# Reading a MerR Surface with an Antibody

An aspartate sits near the end of a helix, flanked by a tyrosine and a glutamate, just before the chain turns into a loop. It marks our site on a bacterial transcriptional regulator of the MerR family, and our binder is an antibody Fv. Every structure and binding outcome here comes from computation, not measurement.

Target: MADDPRIPDKQFFRIGEVARLAGVKPHVLRFWETQFRSLKPEKSKSNHRVYGRADVGLVLRIRDLLYDEGFTIAGARRQLGEEVVSEIPAHTREVLQSVRNEVQELLRLVRE

Starting design: VH: EVQLQESGPSLVKPSQTLSLTCSVTGDSVSSRGWSWIRKFPGNKLEYMGYIANSGSTDYHPSLKSRISITRDTSKNQYYLQLNSVTTEDTATYYCARRSGDYWGQGTSVTVSS VL: DIVLTQSPATLSVTPGDSVSLSCRASQSVTLYLHWYQQKSHESPRLLIKYAKELASGIPSRFSGSGSGTDFTLSINSVETEDFGMYFCQQGLSYIRTFGGGTKLEIK

Folding the sequences together gives this model.
Amino acid sequence: MADDPRIPDKQFFRIGEVARLAGVKPHVLRFWETQFRSLKPEKSKSNHRVYGRADVGLVLRIRDLLYDEGFTIAGARRQLGEEVVSEIPAHTREVLQSVRNEVQELLRLVRE
Amino acid sequence: EVQLQESGPSLVKPSQTLSLTCSVTGDSVSSRGWSWIRKFPGNKLEYMGYIANSGSTDYHPSLKSRISITRDTSKNQYYLQLNSVTTEDTATYYCARRSGDYWGQGTSVTVSS
Amino acid sequence: DIVLTQSPATLSVTPGDSVSLSCRASQSVTLYLHWYQQKSHESPRLLIKYAKELASGIPSRFSGSGSGTDFTLSINSVETEDFGMYFCQQGLSYIRTFGGGTKLEIK
């Protein structure tokens, strides 16, 4: 991950730069933060996201799983070793969690 | 060690449905995404679409009205169905792992009366 | 739709020559440009991913460069097994597109 040739030789990245590296728009990265609990970039005192090299490596891995290898978000979470949903079918749990995350994102935007 | 093999008819009449099978060994069709690509006479390649590990699909916009990609995980196969074919659909058809690292041999399909 | 334009259409060389093949995108694909080789009666073979990363098992005489809209595949000292078609492919969108190809042929 940290040795990915796509990652420039520096330590800290803003969301706009990370979005360009992953070939997605910044709002997609914000959505991935709600979907992948391992993706938790720090925030600066100005409340701007600051991605470290490990965070960028994880973003690129998520991108590769979703865009290049044909995983859904639920499948990508399993591949990364995140929580497994056992009693509700994966599709149903994925939908419910996506709706919950969208509502939470809207609530954050209203508060700020 | 991953291998893909296309099978299906080599000749289809206009207005009929083209149906192709990709048999996969060395990997599971449910582990990741799988694509269909075709090469027209004149060496132009077209990415037709793919099926994700979940079974959800995405298709080239020009084909959406007449393409279907499905799978059978118990047989470890995935399928292309292209409806209402014309001579413009004459091509070599390939199945491939979506990452592009493994391809089938290709199967030549001619659409002719 | 992202259109990829490859040039030249045909490139005639002698084994041992070094060559460069061009691919231009109609809009930025950042680093999400891949290169494939296809020899007569064979399926495409992935050579380069993410503009510059060699795929598994690909000889180091192949290299890639570029970002955004302008990309180059370079072959240092062409070998006889290298003759065939070369295609670029954008991997930015879910539905990918290919360039029209460059034929590398023996002079």
């Amino acid at each position: 991950m940290a040795d990915d040739p796509r990652i420039p030789d520096k330590q800290f990245f803003r969301i706009g730069e990370v979005a360009r590296l992953a070939g997605v728009k910044p709002h997609v990265l914000r959505f991935w933060e709600t979907q992948f609990r391992s993706l938790k970039p720090e925030k600066s005192k100005s409340n701007h996201r600051v991605y470290g090299r490990a965070d960028v490596g994880l973003v690129l891995r998520i991108r590769d799983l979703l865009y290049d290898e044909g995983f859904t978000i639920a499948g990508a979470r399993r591949q990364l070793g995140e929580e497994v949903v056992s009693e509700i079918p994966a599709h149903t749990r994925e939908v419910l969690q996506s709706v919950r995350n969208e509502v939470q994102e809207l609530l954050r935007l209203v508060r700020e | 060690e991953v291998q893909l093999q296309e099978s299906g008819p080599s000749l289809v009449k206009p207005s009929q449905t083209l149906s192709l099978t990709c048999s996969v060994t060395g990997d599971s069709v449910s582990s990741r995404g799988w694509s269909w690509i075709r090469k027209f006479p004149g060496n132009k390649l077209e990415y037709m679409g793919y099926i994700a590990n979940s079974g959800s699909t995405d298709y080239h916009p020009s084909l959406k009205s007449r393409i279907s990609i499905t799978r059978d995980t118990s047989k470890n196969q995935y399928y292309l169905q292209l409806n209402s074919v014309t001579t413009e659909d004459t091509a070599t058809y390939y199945c491939a792992r979506r990452s592009g690292d493994y391809w089938g041999q290709g199967t030549s399909v001619t659409v002719s009366s | 739709d992202i259109v990829l334009t490859q040039s030249p259409a045909t490139l005639s060389v002698t084994p041992g020559d070094s060559v460069s093949l061009s691919c231009r995108a109609s809009q930025s694909v950042t680093l999400y440009l891949h290169w494939y080789q296809q020899k007569s009666h064979e399926s495409p073979r992935l050579l380069i991913k993410y503009a510059k990363e060699l795929a598994s098992g690909i000889p180091s005489r192949f290299s890639g460069s570029g970002s955004g809209t302008d990309f180059t595949l370079s072959i240092n000292s062409v070998e006889t097994e290298d003759f065939g078609m070369y295609f670029c492919q954008q991997g930015l969108s879910y539905i990918r597109t290919f360039g029209g190809g460059t034929k590398l042929e023996i002079k």

Binder residues carry HC (heavy chain) or LC (light chain), and unprefixed residues belong to the target. Numbering runs sequentially along each chain. Each variant is built on the running best, initially the starting design, and compared with it.

## 1. HC Ala52 and LC Tyr32

Problem: What do HC p.Ala52Arg in CDR-H2 and LC p.Tyr32Pro in CDR-L1 do?

Solution: They are predicted to diminish binding, and no reliable pose emerges. LC Tyr32 hydrogen-bonds to the Leu21 backbone and rests against Leu21, Ala22, Gly23 and Arg63, a reach proline lacks. Arginine may also crowd Gly70, which HC Ala52 only grazes.

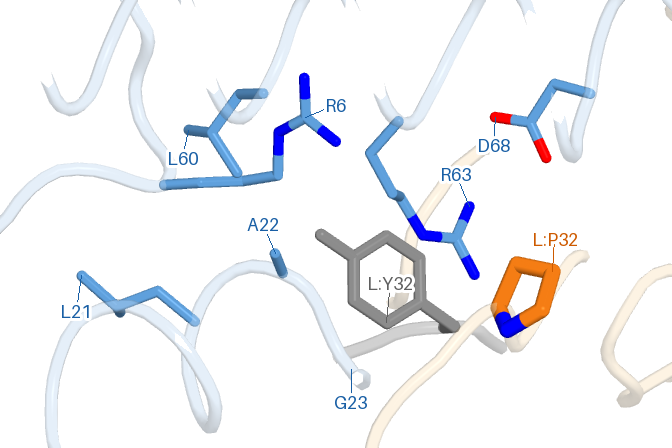
LC p.Tyr32Pro near Leu21 and Arg63, with the old side chain gray, the new one orange and target residues blue. Dashes in these pictures mark polar contacts in a single prediction; the description keeps to bonds found in a majority of the models.

## 2. HC Arg98 and LC Arg96

Problem: How do HC p.Arg98Asn in CDR-H3 and LC p.Arg96Val in CDR-L3 fare?

Solution: The predicted loss is large, and the pose is uncertain. Both arginines hydrogen-bond to the Tyr67 backbone. HC Arg98 also lies against Asp68 and Glu69, while LC Arg96 forms a salt bridge with Asp68. This acidic patch probably misses their positive charges.

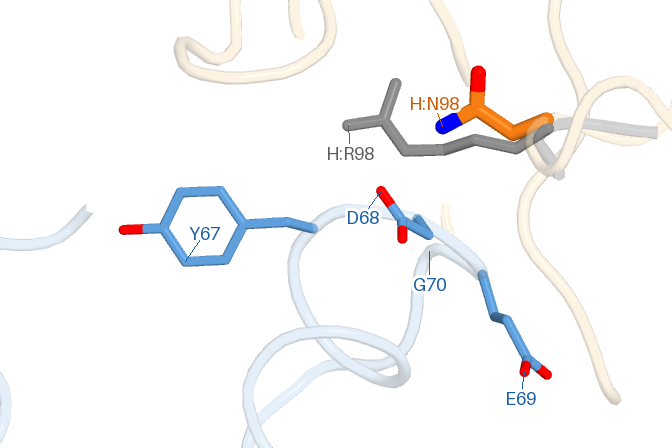
HC p.Arg98Asn beside Tyr67, Asp68 and Glu69.

## 3. HC Ser54 and LC Leu92

Problem: What follows from HC p.Ser54Asp in CDR-H2 and LC p.Leu92Lys in CDR-L3?

Solution: A predicted gain makes this the running best. HC Asp54 keeps serine's contact with Thr72. LC Lys92 still meets Gly23, and its backbone adds a hydrogen bond to Arg63. That bond may help, though neither mutation is tested alone.

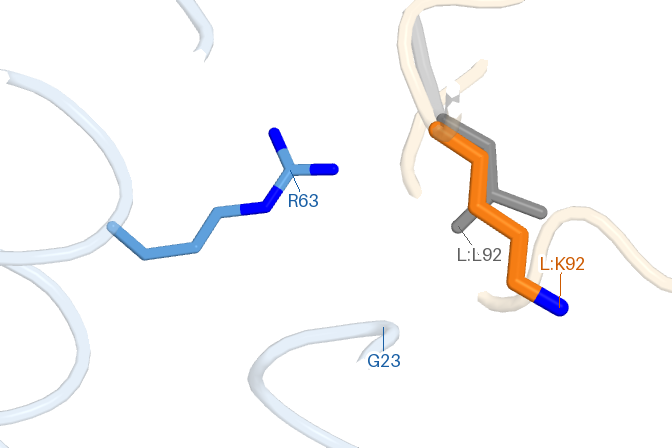
LC p.Leu92Lys with Gly23 and Arg63.

## 4. HC Ser99 and LC Tyr32

Problem: What happens with HC p.Ser99Ile in CDR-H3 and LC p.Tyr32Arg?

Solution: They are predicted to diminish binding sharply, leaving no dependable pose. Branched isoleucine may disturb the backbone hydrogen bond between HC Ser99 and Asp68. LC Arg32 would bring positive charge beside Arg6 and Arg63, both of which the tyrosine contacts.

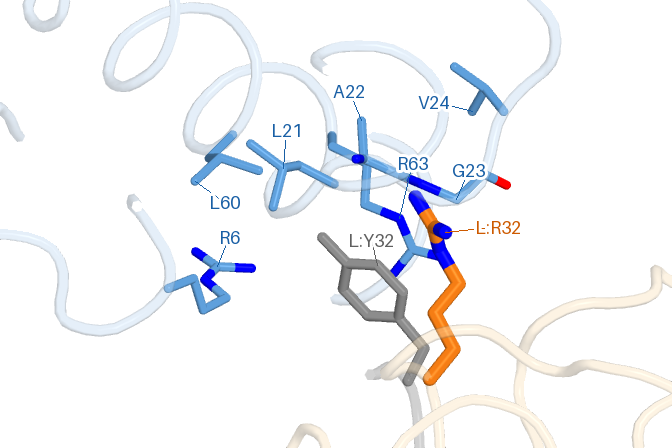
LC p.Tyr32Arg among Arg6, Leu21 and Arg63.

## 5. HC Gly33 and LC Arg96

Problem: What comes of HC p.Gly33Ala in CDR-H1 with LC p.Arg96Tyr?

Solution: The result is a large predicted loss, and the pose shifts. HC Ala33 touches Gly70 but gives up glycine's backbone bond to Glu69. LC Tyr96 merely brushes Tyr67 and Asp68, whose backbones accept hydrogen bonds from the arginine.

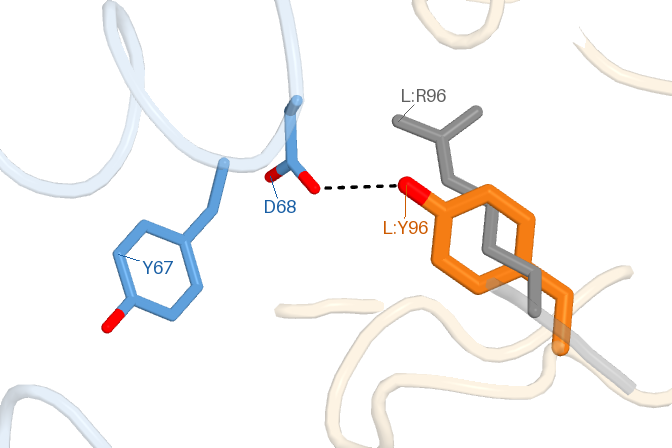
LC p.Arg96Tyr beside Tyr67 and Asp68.

## 6. HC Gly33 and HC Ala52

Problem: How does the site take two hydroxyls, from HC p.Gly33Thr and HC p.Ala52Ser?

Solution: The pair is predicted to diminish binding greatly. HC Thr33 bonds to the Glu69 and Gly70 backbones in place of glycine's main-chain bond, and HC Ser52 hardly engages. Nearby HC Asn53 loses its bonds to the Gly70 and Thr72 backbones, suggesting that added bulk spoils a close fit.

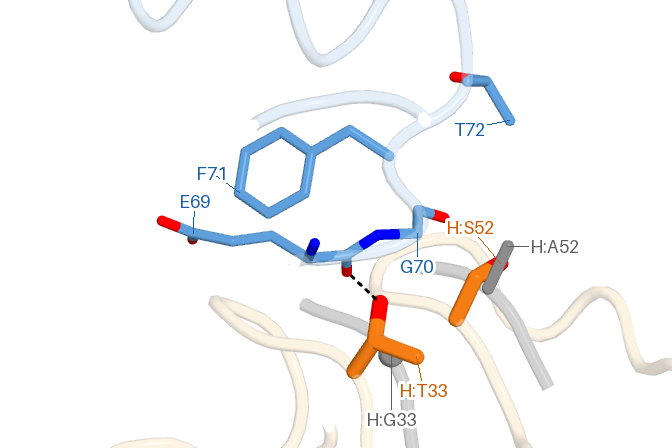
HC p.Gly33Thr and HC p.Ala52Ser along Glu69 to Thr72.

## 7. HC Arg32 and LC Ser93

Problem: What about two glycines, HC p.Arg32Gly in CDR-H1 and LC p.Ser93Gly in CDR-L3?

Solution: They are predicted to boost binding, and both join the running best. HC Arg32's salt bridge to Glu69 and packing against Phe71 disappear, while LC Gly93 just grazes Tyr67. However, HC Asn53 gains a hydrogen bond to Thr72 and HC Arg98 gains contact with Asp68, so the trimmed loops may settle better.

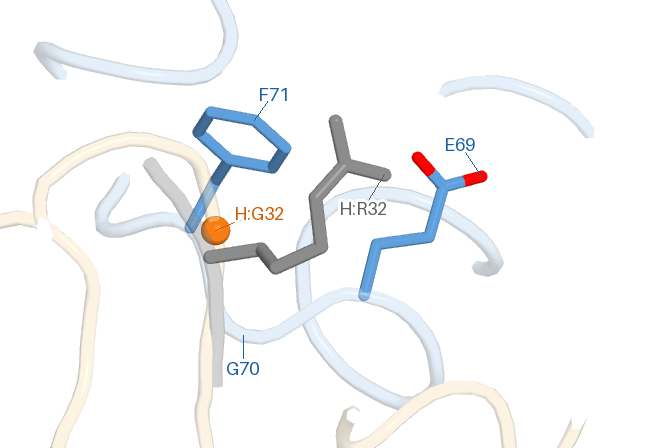
HC p.Arg32Gly near Glu69, Gly70 and Phe71.

## 8. HC Ser99 and LC Arg96

Problem: Where does pairing HC p.Ser99Gly with LC p.Arg96Tyr lead?

Solution: It brings a large predicted loss. Both new residues only skim Asp68, and these positions' hydrogen bonds to the Tyr67 and Asp68 backbones vanish. The pose shifts, and HC Asn53 loses a bond to Thr72. Glycine may leave CDR-H3 too flexible.

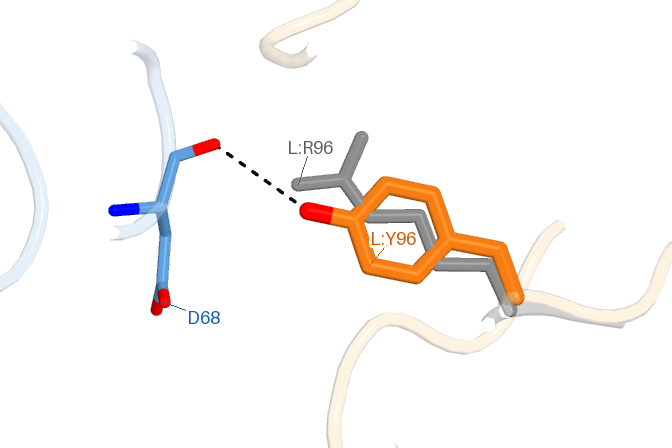
LC p.Arg96Tyr next to Asp68.

## 9. HC Asp58 and LC Thr30

Problem: What changes with HC p.Asp58Ser in CDR-H2 and LC p.Thr30Asn in CDR-L1?

Solution: Predicted binding holds about level, and neither mutation is kept. HC Asp58's salt bridge to Arg111 goes, while LC Arg96 gains one to Asp68, perhaps offsetting it. LC Asn30, like the threonine, scarcely reaches Arg20 and Gly23.

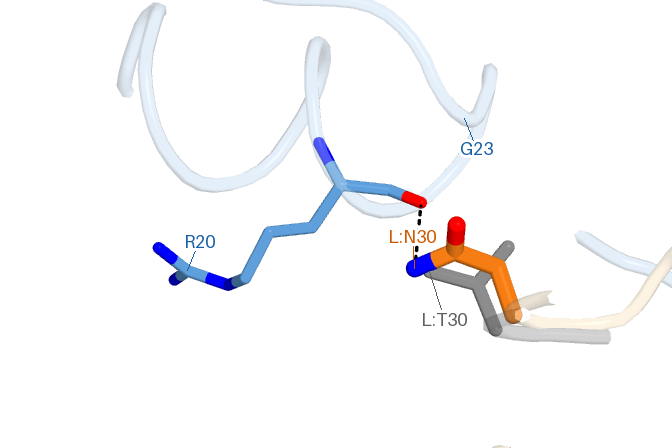
LC p.Thr30Asn near Arg20 and Gly23.

## 10. HC Asn53 and LC Ile95

Problem: How do HC p.Asn53Asp in CDR-H2 and LC p.Ile95Phe in CDR-L3 perform?

Solution: They give a predicted gain and enter the running best. HC Asp53 keeps asparagine's hold on Gly70, Phe71 and Thr72 and adds packing against Thr72. A carboxylate accepts hydrogen bonds well, which may suit this loop. LC Phe95 makes no lasting target contact but could act indirectly, and neighbouring LC Tyr94 leaves Tyr67.

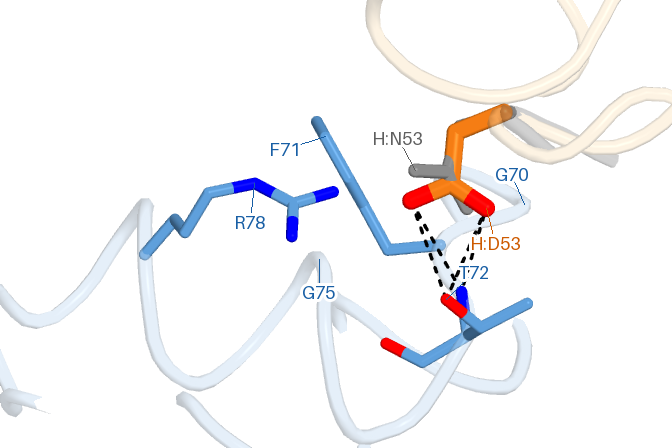
HC p.Asn53Asp with Gly70, Phe71 and Thr72.

## 11. HC Asp54 and HC Ser99

Problem: What do the longer side chains of HC p.Asp54Glu and HC p.Ser99Asn bring?

Solution: They are predicted to diminish binding. HC Glu54 still rests on Thr72, and HC Asn99 keeps the backbone bond to Asp68 while adding contact with Glu69. These contacts leave the loss unexplained.

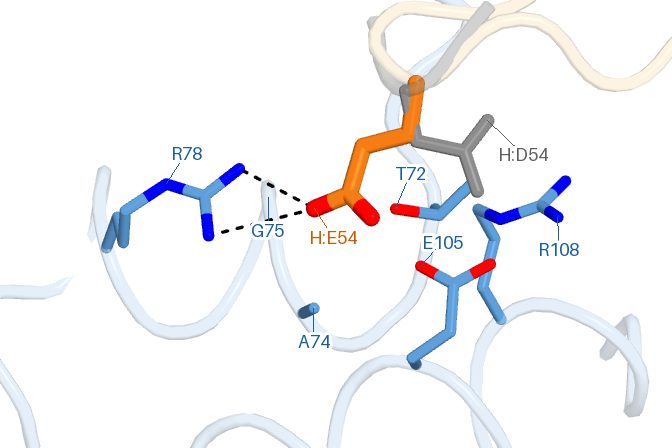
HC p.Asp54Glu near Thr72 and Arg78.

## 12. HC Asp53 and HC Ser99

Problem: What is the effect of HC p.Asp53Tyr with HC p.Ser99Thr?

Solution: The predicted loss is steep, and the antibody docks differently. HC Tyr53 keeps the Gly70 backbone bond and lies along the loop, but no longer hydrogen-bonds to Thr72. HC Thr99 trades the Asp68 bond for packing against Glu69 and Phe71, apparently a poor exchange.

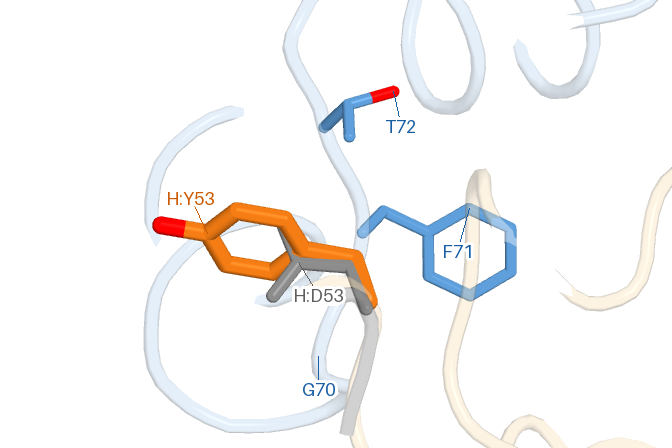
HC p.Asp53Tyr beside Gly70, Phe71 and Thr72.

## 13. HC Asp53 and LC Leu31

Problem: How does HC p.Asp53Ser fare alongside LC p.Leu31Ile in CDR-L1?

Solution: This variant is predicted to diminish binding heavily and cannot be placed reliably. Serine may be too short to reproduce aspartate's bonds to Thr72, and isoleucine's earlier branch could alter how LC Leu31 meets Arg6.

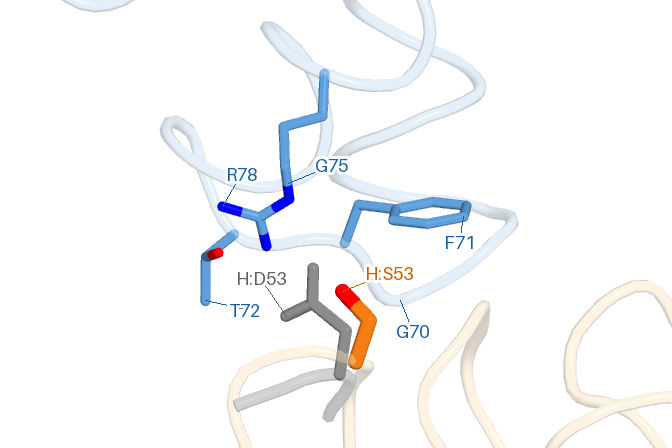
HC p.Asp53Ser near Gly70, Thr72 and Arg78.

## 14. HC Gly33 and LC Gly91

Problem: What happens under HC p.Gly33Ser and, in CDR-L3, LC p.Gly91Ala?

Solution: A large predicted loss follows, without a trustworthy pose. Both glycines bond through their backbones, HC Gly33 to Glu69 and LC Gly91 to Arg63. Even small side chains may obstruct such close approaches.

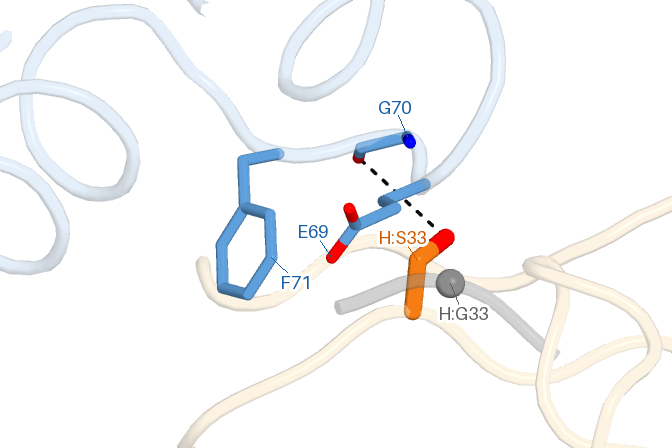
HC p.Gly33Ser with Glu69, Gly70 and Phe71.

## 15. HC Asp53 and HC Ser99

Problem: What do HC p.Asp53Thr and HC p.Ser99His do together?

Solution: They are predicted to diminish binding strongly, and the new contacts are uncertain. Threonine removes the carboxylate beside Thr72, while histidine's ring may not fit where serine approaches Asp68.

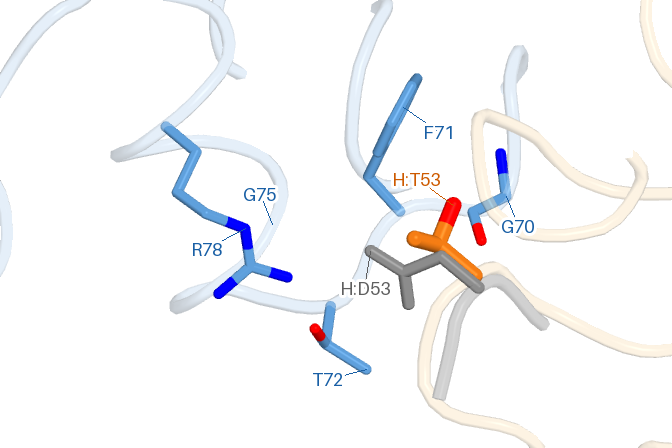
HC p.Asp53Thr near Phe71, Thr72 and Arg78.

## 16. LC Tyr32 and LC Lys92

Problem: What results from LC p.Tyr32Met plus the reversion LC p.Lys92Leu?

Solution: The outcome is a predicted loss, with a shifted pose. LC Met32 touches Arg63 and Tyr67 but has no hydroxyl for Leu21, and LC Leu92 leaves Gly23. LC Leu31 and LC Tyr50 part from Arg6, and the latter loses its Asp64 bond. New contacts elsewhere with Gly23 and Arg63 seem insufficient to compensate.

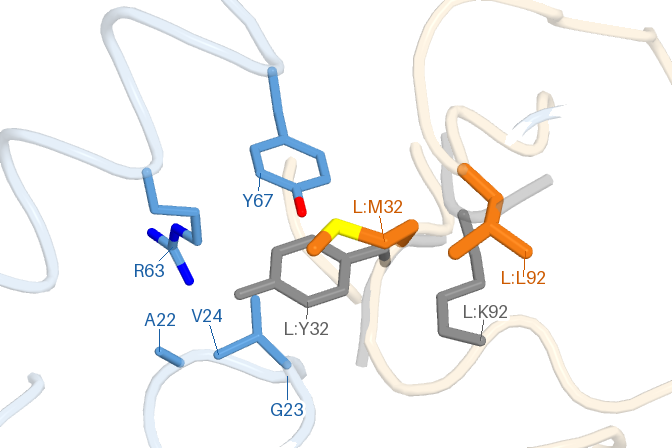
LC p.Tyr32Met and LC p.Lys92Leu around Gly23, Arg63 and Tyr67.

## 17. HC Gly33 and LC Lys92

Problem: How does the site receive two histidines, HC p.Gly33His and LC p.Lys92His?

Solution: The predicted loss is large, and no convincing pose appears. A ring at HC Gly33 plausibly blocks the backbone's approach to Glu69, though replacing the lysine against Gly23 may contribute.

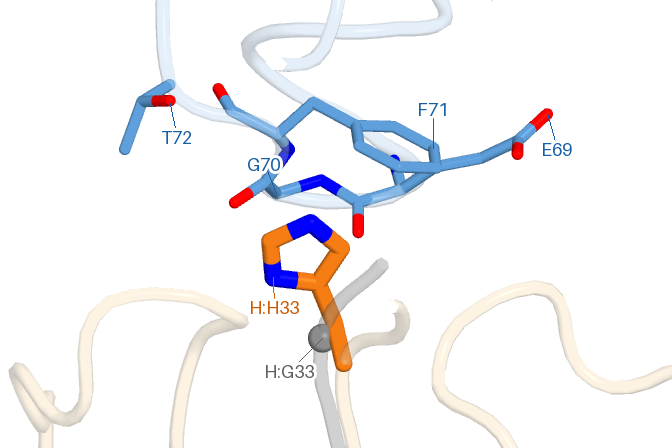
HC p.Gly33His along Glu69 to Thr72.

## 18. HC Asp53 and HC Arg98

Problem: What comes of two amides, HC p.Asp53Gln and HC p.Arg98Asn?

Solution: They are predicted to diminish binding sharply. HC Gln53 preserves aspartate's contacts, but HC Asn98 bonds to the backbone of Asp68 instead of Tyr67. HC Ser99 loses its own Asp68 bond, and LC Lys92 leaves Gly23. This hints at a disturbed CDR-H3, although either lost charge could matter.

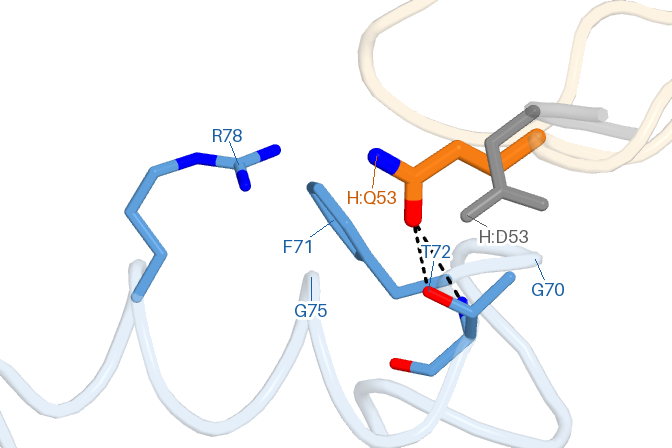
HC p.Asp53Gln with Gly70, Phe71 and Thr72.

## What this target wants

Variant 10 is the overall best, with a large predicted gain over the start and a confidently modelled interface. It carries HC p.Arg32Gly, HC p.Asn53Asp, HC p.Ser54Asp, LC p.Leu92Lys, LC p.Ser93Gly and LC p.Ile95Phe.

Final design: VH: EVQLQESGPSLVKPSQTLSLTCSVTGDSVSSGGWSWIRKFPGNKLEYMGYIADDGSTDYHPSLKSRISITRDTSKNQYYLQLNSVTTEDTATYYCARRSGDYWGQGTSVTVSS VL: DIVLTQSPATLSVTPGDSVSLSCRASQSVTLYLHWYQQKSHESPRLLIKYAKELASGIPSRFSGSGSGTDFTLSINSVETEDFGMYFCQQGKGYFRTFGGGTKLEIK

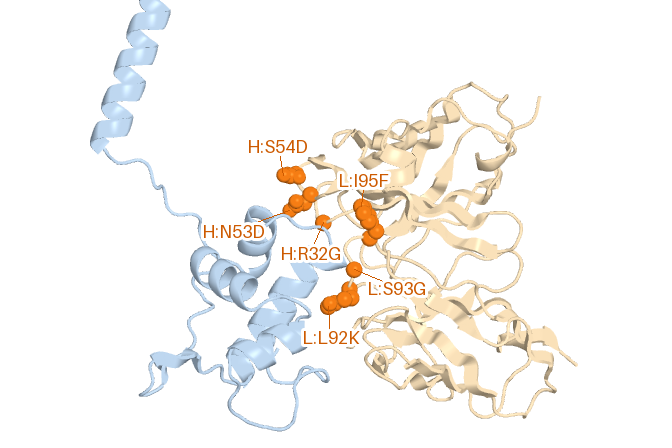
The final complex, with the target pale blue, the binder pale orange and side chains that differ from the start as orange spheres.

The predictions favor a binder that hydrogen-bonds to the target's backbone from Tyr67 to Thr72. Because mutations come in pairs, each position's preference is an inference. Close approach seems to need glycine at HC 33 and serine at HC 99. Aspartates at HC 53 and HC 54 suit the region around Thr72, while HC Arg98 and LC Arg96 offer hydrogen-bond donors and positive charge to the acidic helix end.

Alongside this stretch, the predictions favor LC Tyr32, whose hydroxyl and ring span Leu21, Ala22 and Arg63, with LC Gly91 at Arg63 and LC Lys92 over Gly23. LC Tyr50 bonds to Asp64 and Asp68, though no variant tests it.

They argue against adding a side chain at HC Gly33, resizing HC Ser99, replacing HC Asp53 or LC Tyr32, and removing either CDR3 arginine. Salt bridges from HC Arg32 and HC Asp58 appear expendable, so the priority is to preserve the hydrogen bonds along the target's backbone.